The surface that this binder covered on its target, a bacterial DUF309 domain-containing protein, was built mostly from helices. It offered aromatic and aliphatic side chains for nonpolar packing, along with glutamates and arginines able to form salt bridges. The binder was a helical miniprotein of 73 residues. All structures and shifts in binding described here were computed, and none was checked by experiment.

Target sequence: MSGMHPRLKDAVSLFNQQDYFTCHEILEEVWRESSTDDKHFYEGLIRLSTGLHLRFHRRIQQGAINLLTQGLMRLEQYQPTYLGVDVARLYKEIDEHLQNLKASKKDHPGFLERWRTPRIYLID

Starting binder sequence: SYEEAREEAIRLLRFLLFAFKVDDHGLSDEETVAKARDYLQNEEGVSAEIFDEAKEYVQGSPDAQAYLKEMAA

Predicted complex (target, then binder):
């Protein structure tokens, strides 16, 4: 049985600061050092951070949509919580962001979009 | 400095190779590299020399190659 990787909290903090690039780099390390059971979960988080980086810092909108979709697909089975992460809440916030992104068709983030970015919530 | 630019190019290239490959599984490795080259040169102003060095580093990194293969599967 694996516990929460010690660097997961660092990755969550960076994600919530919108530093998705550094979050992705830490998550790659976490993924490499994780058990087989946990790798699929981290692959989901990696895709979410990559997608948000593409949206907010690289303006690659279709890539962002694809990565966020793939990330949600990987996280679906880990609801409601996994490794201390409130997966249900993250899933809902990412899904809402994704639906708004598909509807807007803008290649630049709007003010409200940046104001209300998805967050990762830790349980306790 | 040159070393800082090279290091930054390596970091971004690793990211772009992952992102483009996962986004479009139909891309060959060569097409994925070409797309990353175009982005780094056109959007980030990375010189051809620095790009070639970053590419050689990433292609020679067992960890980077294993990551790309497993994540794109």
């Amino acid at each position: 049985m694996s516990g929460m990787h010690p660097r997961l909290k660092d990755a969550v903090s960076l994600f919530n600061q919108q530093d998705y690039f550094t979050c992705h780099e830490i998550l790659e390390e976490v993924w490499r050092e994780s058990s087989t059971d946990d790798k699929h979960f981290y692959e989901g988080l990696i895709r979410l951070s990559t997608g948000l980086h593409l949206r907010f810092h690289r303006r690659i909108q279709q890539g962002a949509i694809n990565l966020l979709t793939q990330g949600l697909m990987r996280l679906e089975q880990y609801q409601p919580t996994y490794l201390g992460v409130d997966v249900a809440r993250l899933y809902k916030e990412i899904d809402e962001h994704l639906q708004n992104l598909k509807a807007s068709k803008k290649d630049h983030p709007g003010f409200l979009e940046r104001w209300r970015t998805p967050r990762i919530y830790l349980i306790d | 400095s040159y070393e800082e630019a090279r290091e930054e190019a390596i970091r971004l290239l690793r990211f772009l190779l992952f992102a483009f490959k996962v986004d479009d599984h139909g891309l060959s490795d060569e097409e994925t590299v070409a797309k990353a080259r175009d982005y780094l040169q056109n959007e980030e102003g990375v010189s051809a020399e620095i790009f070639d060095e970053a590419k050689e580093y990433v292609q020679g990194s067992p960890d980077a190659q294993a990551y790309l293969k497993e994540m794109a599967a």

On binder helix 1, Phe15 lay among the target's Phe21, His24, Thr50, His53 and Leu54, and Phe18 rested on the target's Ile46 and Thr50. Binder Arg11 and Arg14 paired with target Glu25 and Glu28. From binder helix 4, Tyr67, Glu70 and Met71 gathered around target Trp31. Each mutant was made from, and compared with, the best design so far, called the working design.

Computed binding went down with L12F + E70A. Binder Leu12 had leaned on target Arg58, and the phenylalanine kept that contact while also reaching target Phe21. Ala70 still touched target Trp31. Elsewhere, binder Ala19 and Met71 parted from target Leu54 and Ile46, respectively, although Tyr67 picked up the latter. The larger ring may have disturbed the fit nearby, but neither edit was tested alone.

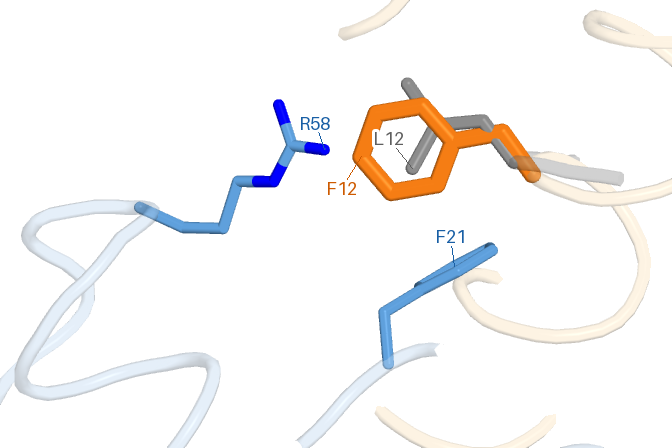
L12F beside target Phe21 and Arg58, with the old side chain in gray, the new one in orange and target residues in blue. Dashes in these pictures mark polar contacts in a single prediction; only those that persist from model to model count as bonds in the text.

F15M + F18H decreased predicted affinity sharply. Methionine at binder position 15 retained the old ring's partners except target Leu54. Histidine at 18 gave up the packing on target Ile46 and Thr50 and only grazed Arg47 and Leu67. A smaller, more polar ring probably suited this largely nonpolar patch poorly, though this pair alone could not apportion the loss.

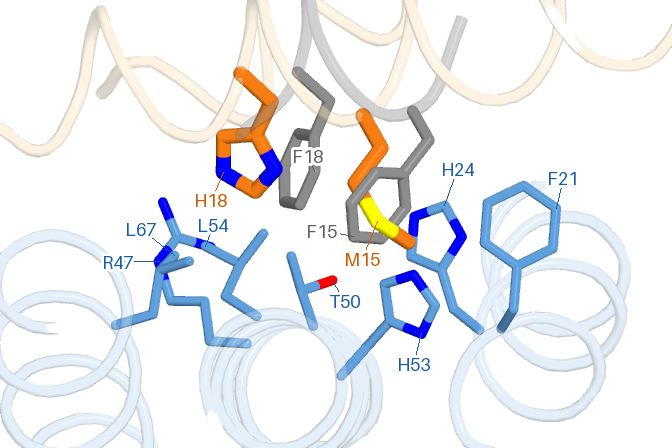
F15M + F18H among target Phe21, His24, Arg47, Thr50, His53, Leu54 and Leu67.

The mutant V22I + Y67T left computed binding about level, and it was not kept. On helix 1, isoleucine did what valine had done, touching target Leu67 and keeping a backbone hydrogen bond to Gln70. Threonine at binder position 67 stayed against target Glu28 but lost Trp31 and the hydrogen bond to His24. New contacts, including a backbone hydrogen bond between binder Ala73 and target Arg74, may have compensated.

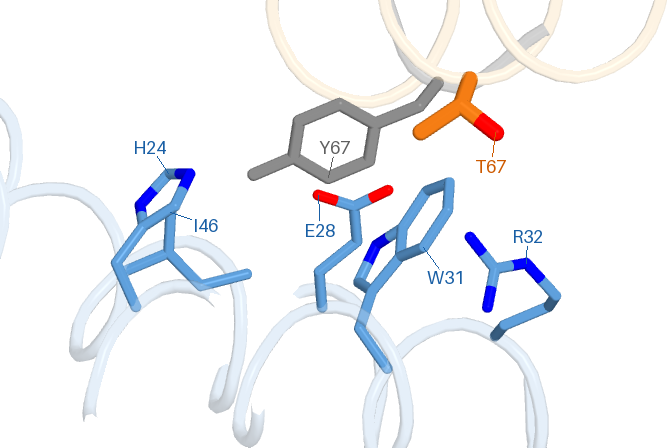
Y67T with target His24, Glu28, Trp31, Arg32 and Ile46.

R11F made the design far less likely to bind, by the model. Binder Arg11 had both lain against target Phe21 and formed a salt bridge with Glu25. The mutant could not be placed reliably on the target, so its contacts were unknown. Phenylalanine offers nonpolar surface but no charge, which suggested that the pairing with the target's glutamate mattered.

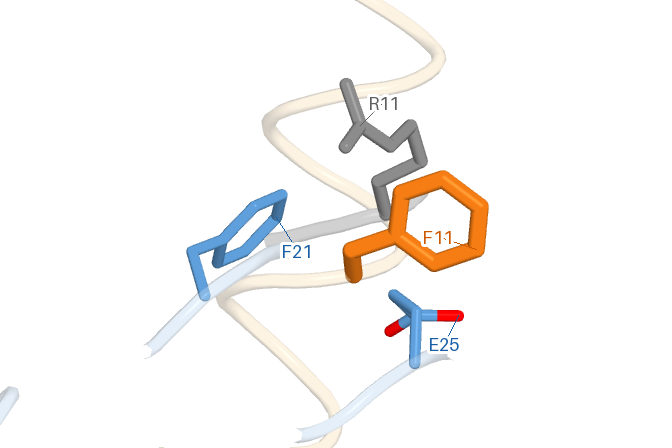
R11F next to target Phe21 and Glu25.

With R14K + E56A, predicted affinity hardly moved, and the working design stayed as it was. Lysine preserved the salt bridge to target Glu28 and no longer sat close to the like charge of target Arg32, a relief that brought no evident benefit. Binder position 56, on helix 3, had no lasting contact with the target as either residue.

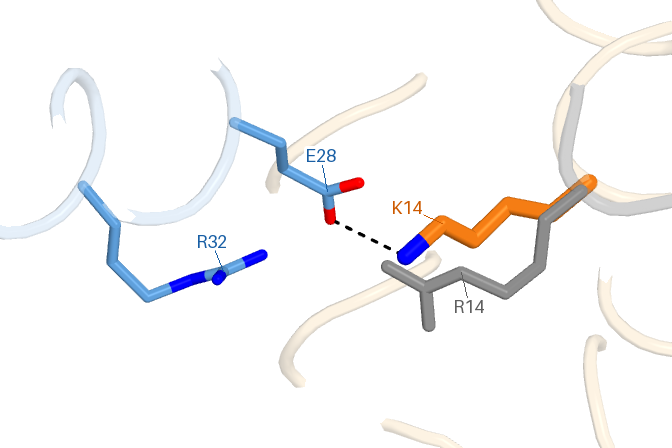
R14K near target Glu28 and Arg32.

F20S + E70K was expected to be a much weaker binder. Phe20, on binder helix 1, had touched Ile60 in a target loop, and serine found nothing to replace that contact. Lysine at 70 still lay against target Trp31. Losing a large hydrophobic side chain could have cost both interface packing and support for the binder's fold, although the charge reversal at 70 may also have contributed.

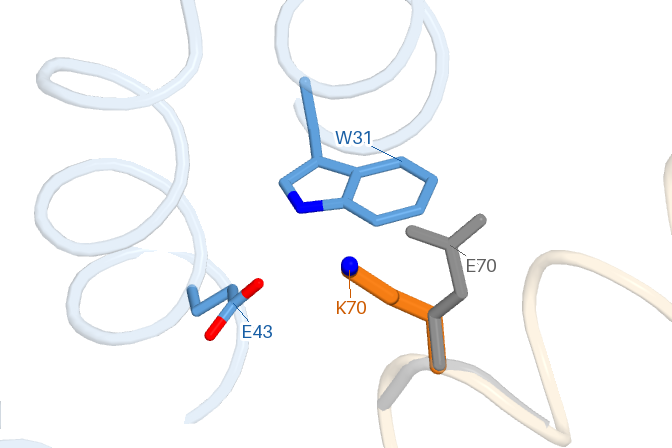
E70K with target Trp31 and Glu43.

For V22Y + D23N, predicted affinity decreased. The tyrosine lay against target Leu67 and Gln70 and hydrogen-bonded to Arg47, while the backbone hydrogen bond moved from target Gln70 to Asn66. Binder Asp23 had rested on target Gly63 and hydrogen-bonded to Asn66, whereas asparagine only skimmed that region. The tyrosine's new contacts may have come at its neighbor's expense.

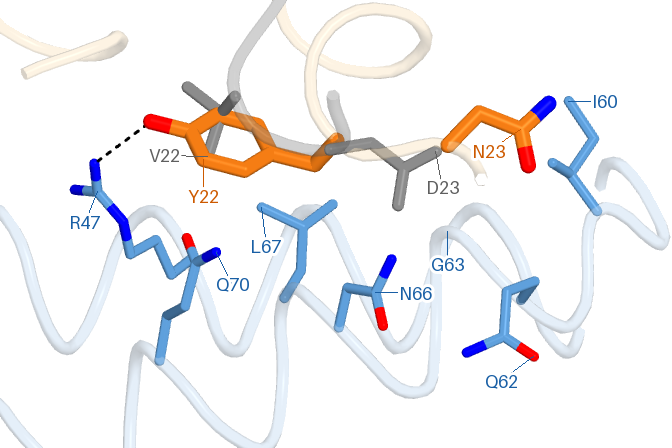
V22Y + D23N amid target Arg47, Ile60, Gln62, Gly63, Asn66, Leu67 and Gln70.

Computed binding went up with E8Q + A66E, which became the working design. Position 8 on binder helix 1 made no stable target contact before or after. On helix 4, Ala66 had made none either, but glutamate just reached target Arg32. Binder Asp63 also gained a backbone hydrogen bond to that arginine, and Tyr67 met target Ile46. An acid near the positive charge plausibly helped seat helix 4, though the two edits were not separated.

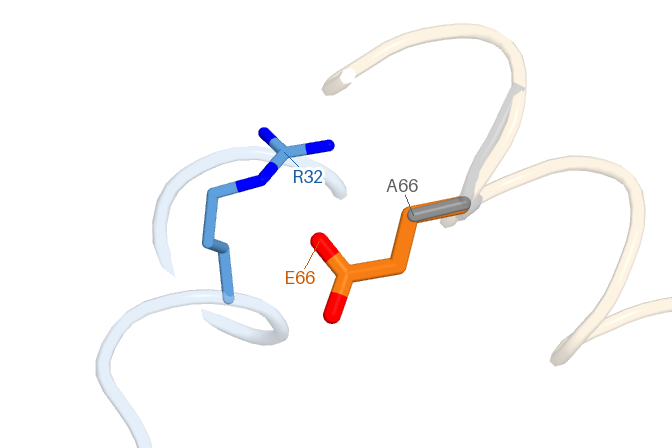
A66E and target Arg32.

F15A + S61N was far less likely to bind, by the model. Alanine at 15 merely brushed target Phe21, giving up the ring's contacts with His24, Thr50, His53 and Leu54, and binder Val22 lost its backbone hydrogen bond to target Gln70. Position 61, in a binder loop, had no persistent target contact in either form. The space vacated by the ring was the likelier cause.

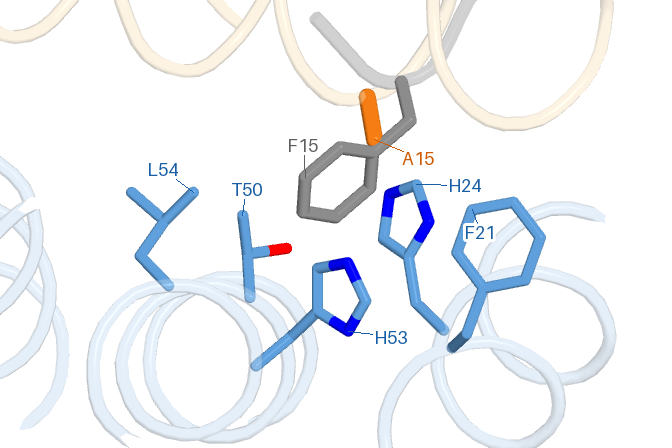
F15A among target Phe21, His24, Thr50, His53 and Leu54.

Y67F + A73R increased predicted affinity, and both edits were carried forward. Without the hydroxyl, binder Phe67 lost the hydrogen bond to target His24 but stayed against Glu28, Trp31 and Ile46. At the binder's C-terminus, Ala73 had lightly touched target Arg74, while arginine found no steady partner. These contacts did not explain the gain, although they suggested that the hydrogen bond was dispensable.

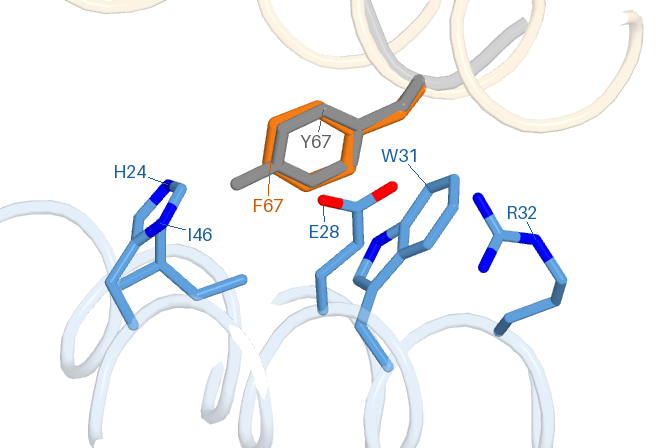
Y67F with target His24, Glu28, Trp31, Arg32 and Ile46.

On its own, F15M left predicted affinity essentially unchanged and was not adopted. Methionine again covered target Phe21, His24, Thr50 and His53 while missing Leu54. A long, flexible hydrophobic chain could apparently fill enough of this site, where alanine could not. This also pointed to F18H as the main liability in the earlier pair, although the working design had changed since then.

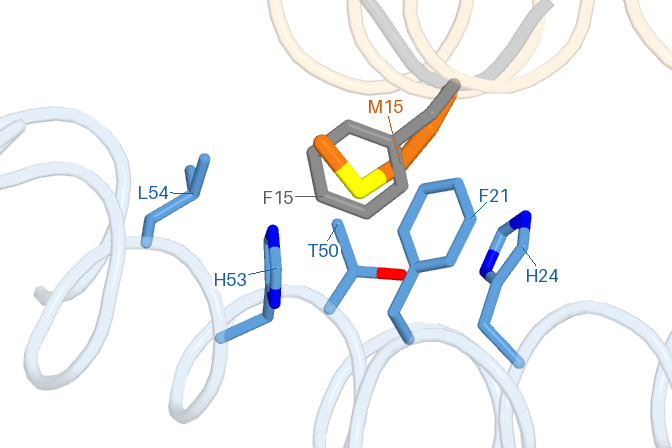
F15M among target Phe21, His24, Thr50, His53 and Leu54.

The mutant D63A + F67L was expected to be a weaker binder. Binder Asp63 had held target Arg32 through packing, a salt bridge and a backbone hydrogen bond, all of which vanished with alanine. Leucine at 67 retained target Glu28 and Trp31 but fell short of Ile46. Either the missing charge or the smaller side chain could have loosened helix 4.

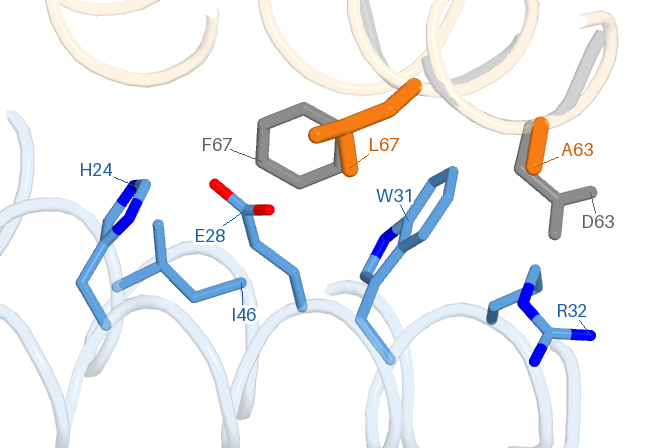
D63A + F67L facing target His24, Glu28, Trp31, Arg32 and Ile46.

L12Y + E70I sent computed binding down steeply. Tyrosine at binder position 12 traded leucine's contact with target Arg58 for one with Phe21, while isoleucine at 70 remained on target Trp31. Both mutants with a ring at 12 had now fared poorly, but so had every mutant that removed the acid at 70. Because those changes never came alone, their effects could not be untangled.

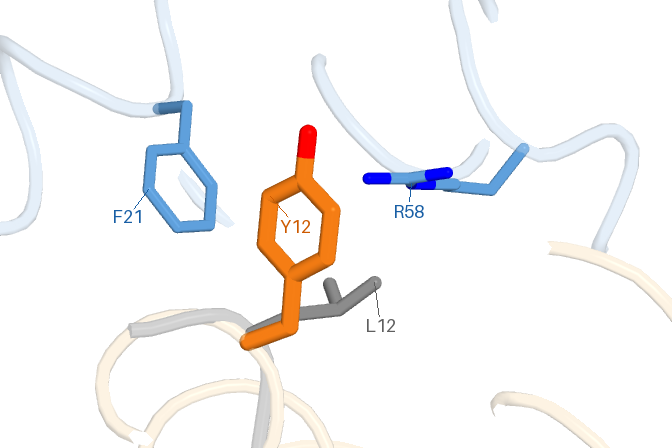
L12Y beside target Phe21 and Arg58.

With F18Q + M71K, predicted affinity decreased greatly. Binder Phe18 had been nestled against target His24, Ile46, Thr50 and Leu67, and Met71 had touched target Trp31 and Glu43, with a backbone hydrogen bond to Arg47. No trustworthy bound arrangement emerged for the mutant. Like histidine before it, glutamine may have been too polar for position 18, though the new charge at 71 could also have hurt.

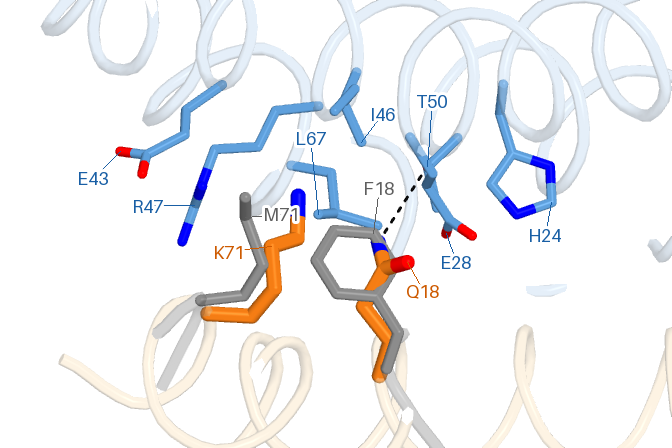
F18Q + M71K with target His24, Glu28, Glu43, Ile46, Arg47, Thr50 and Leu67.

By the model, F15A + M71N was much less likely to bind. Its position on the target was too uncertain for new contacts to be read. The edits removed the binder's ring from the site around target Phe21 and Thr50 and put a polar amide where methionine had met target Trp31. The earlier F15A mutant suggested that losing the ring might suffice, leaving the asparagine's share unclear.

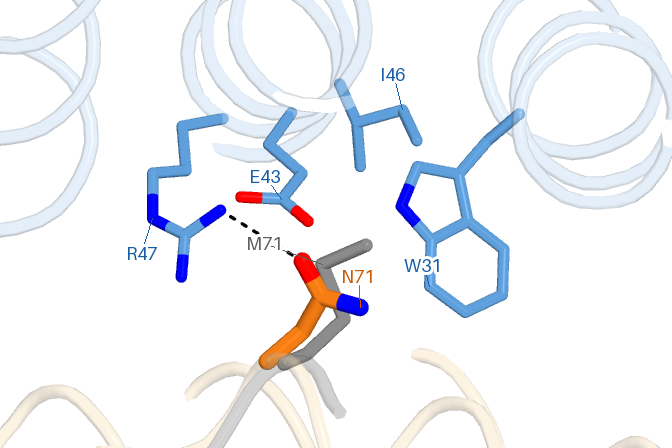
M71N near target Trp31, Glu43, Ile46 and Arg47.

M71A increased predicted affinity and was kept. Despite its size, alanine preserved methionine's contacts with target Trp31 and Glu43 and the backbone hydrogen bond to Arg47. That target arginine now also packed against binder Phe18 and Val22 and formed a backbone hydrogen bond with binder Arg73. Trimming the side chain without adding polarity may have let the binder settle more closely around it.

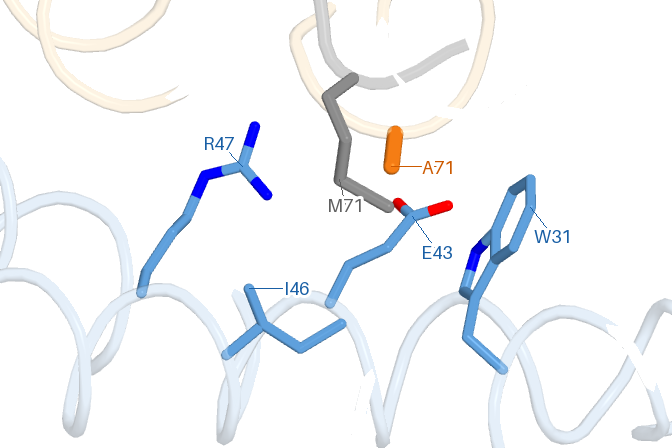
M71A near target Trp31, Glu43, Ile46 and Arg47.

The best design overall carried E8Q + A66E + Y67F + M71A + A73R. It was expected to be a far stronger binder than the starting design, and its interface was predicted with confidence.

Final binder sequence: SYEEAREQAIRLLRFLLFAFKVDDHGLSDEETVAKARDYLQNEEGVSAEIFDEAKEYVQGSPDAQEFLKEAAR

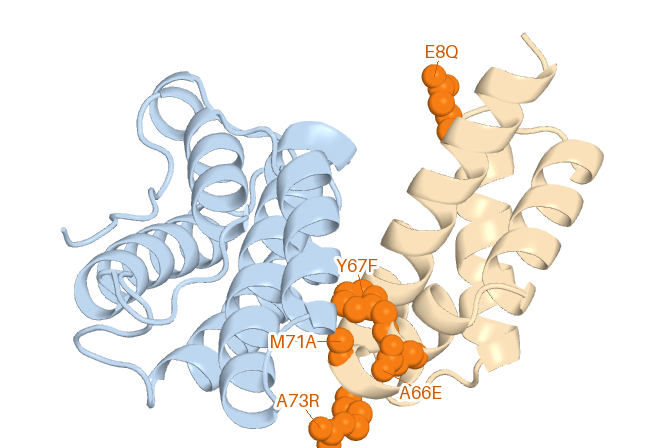
The whole final complex, with the target in pale blue, the binder in pale orange and the side chains that differ from the start as orange spheres.

Against this target, the predictions favored a hydrophobic center on binder helix 1. Position 15 called for a large nonpolar side chain, either phenylalanine or methionine, and position 18 did best with phenylalanine against target Ile46 and Thr50. Around that center they favored complementary charges: binder Arg11 for target Glu25, arginine or lysine at 14 for target Glu28, and acids at 63 and 66, both of which formed salt bridges with target Arg32 in the final model. Beside target Trp31, the preferred binder residues were phenylalanine at 67 and a small alanine at 71.

The predictions argued against exchanging binder Arg11 for phenylalanine. With less certainty, since the evidence came from paired edits, they also disfavored alanine at 15, polar residues at 18, 20 or 71, aromatic rings at 12 or 22, and removal of the binder's acids at 23, 63 or 70.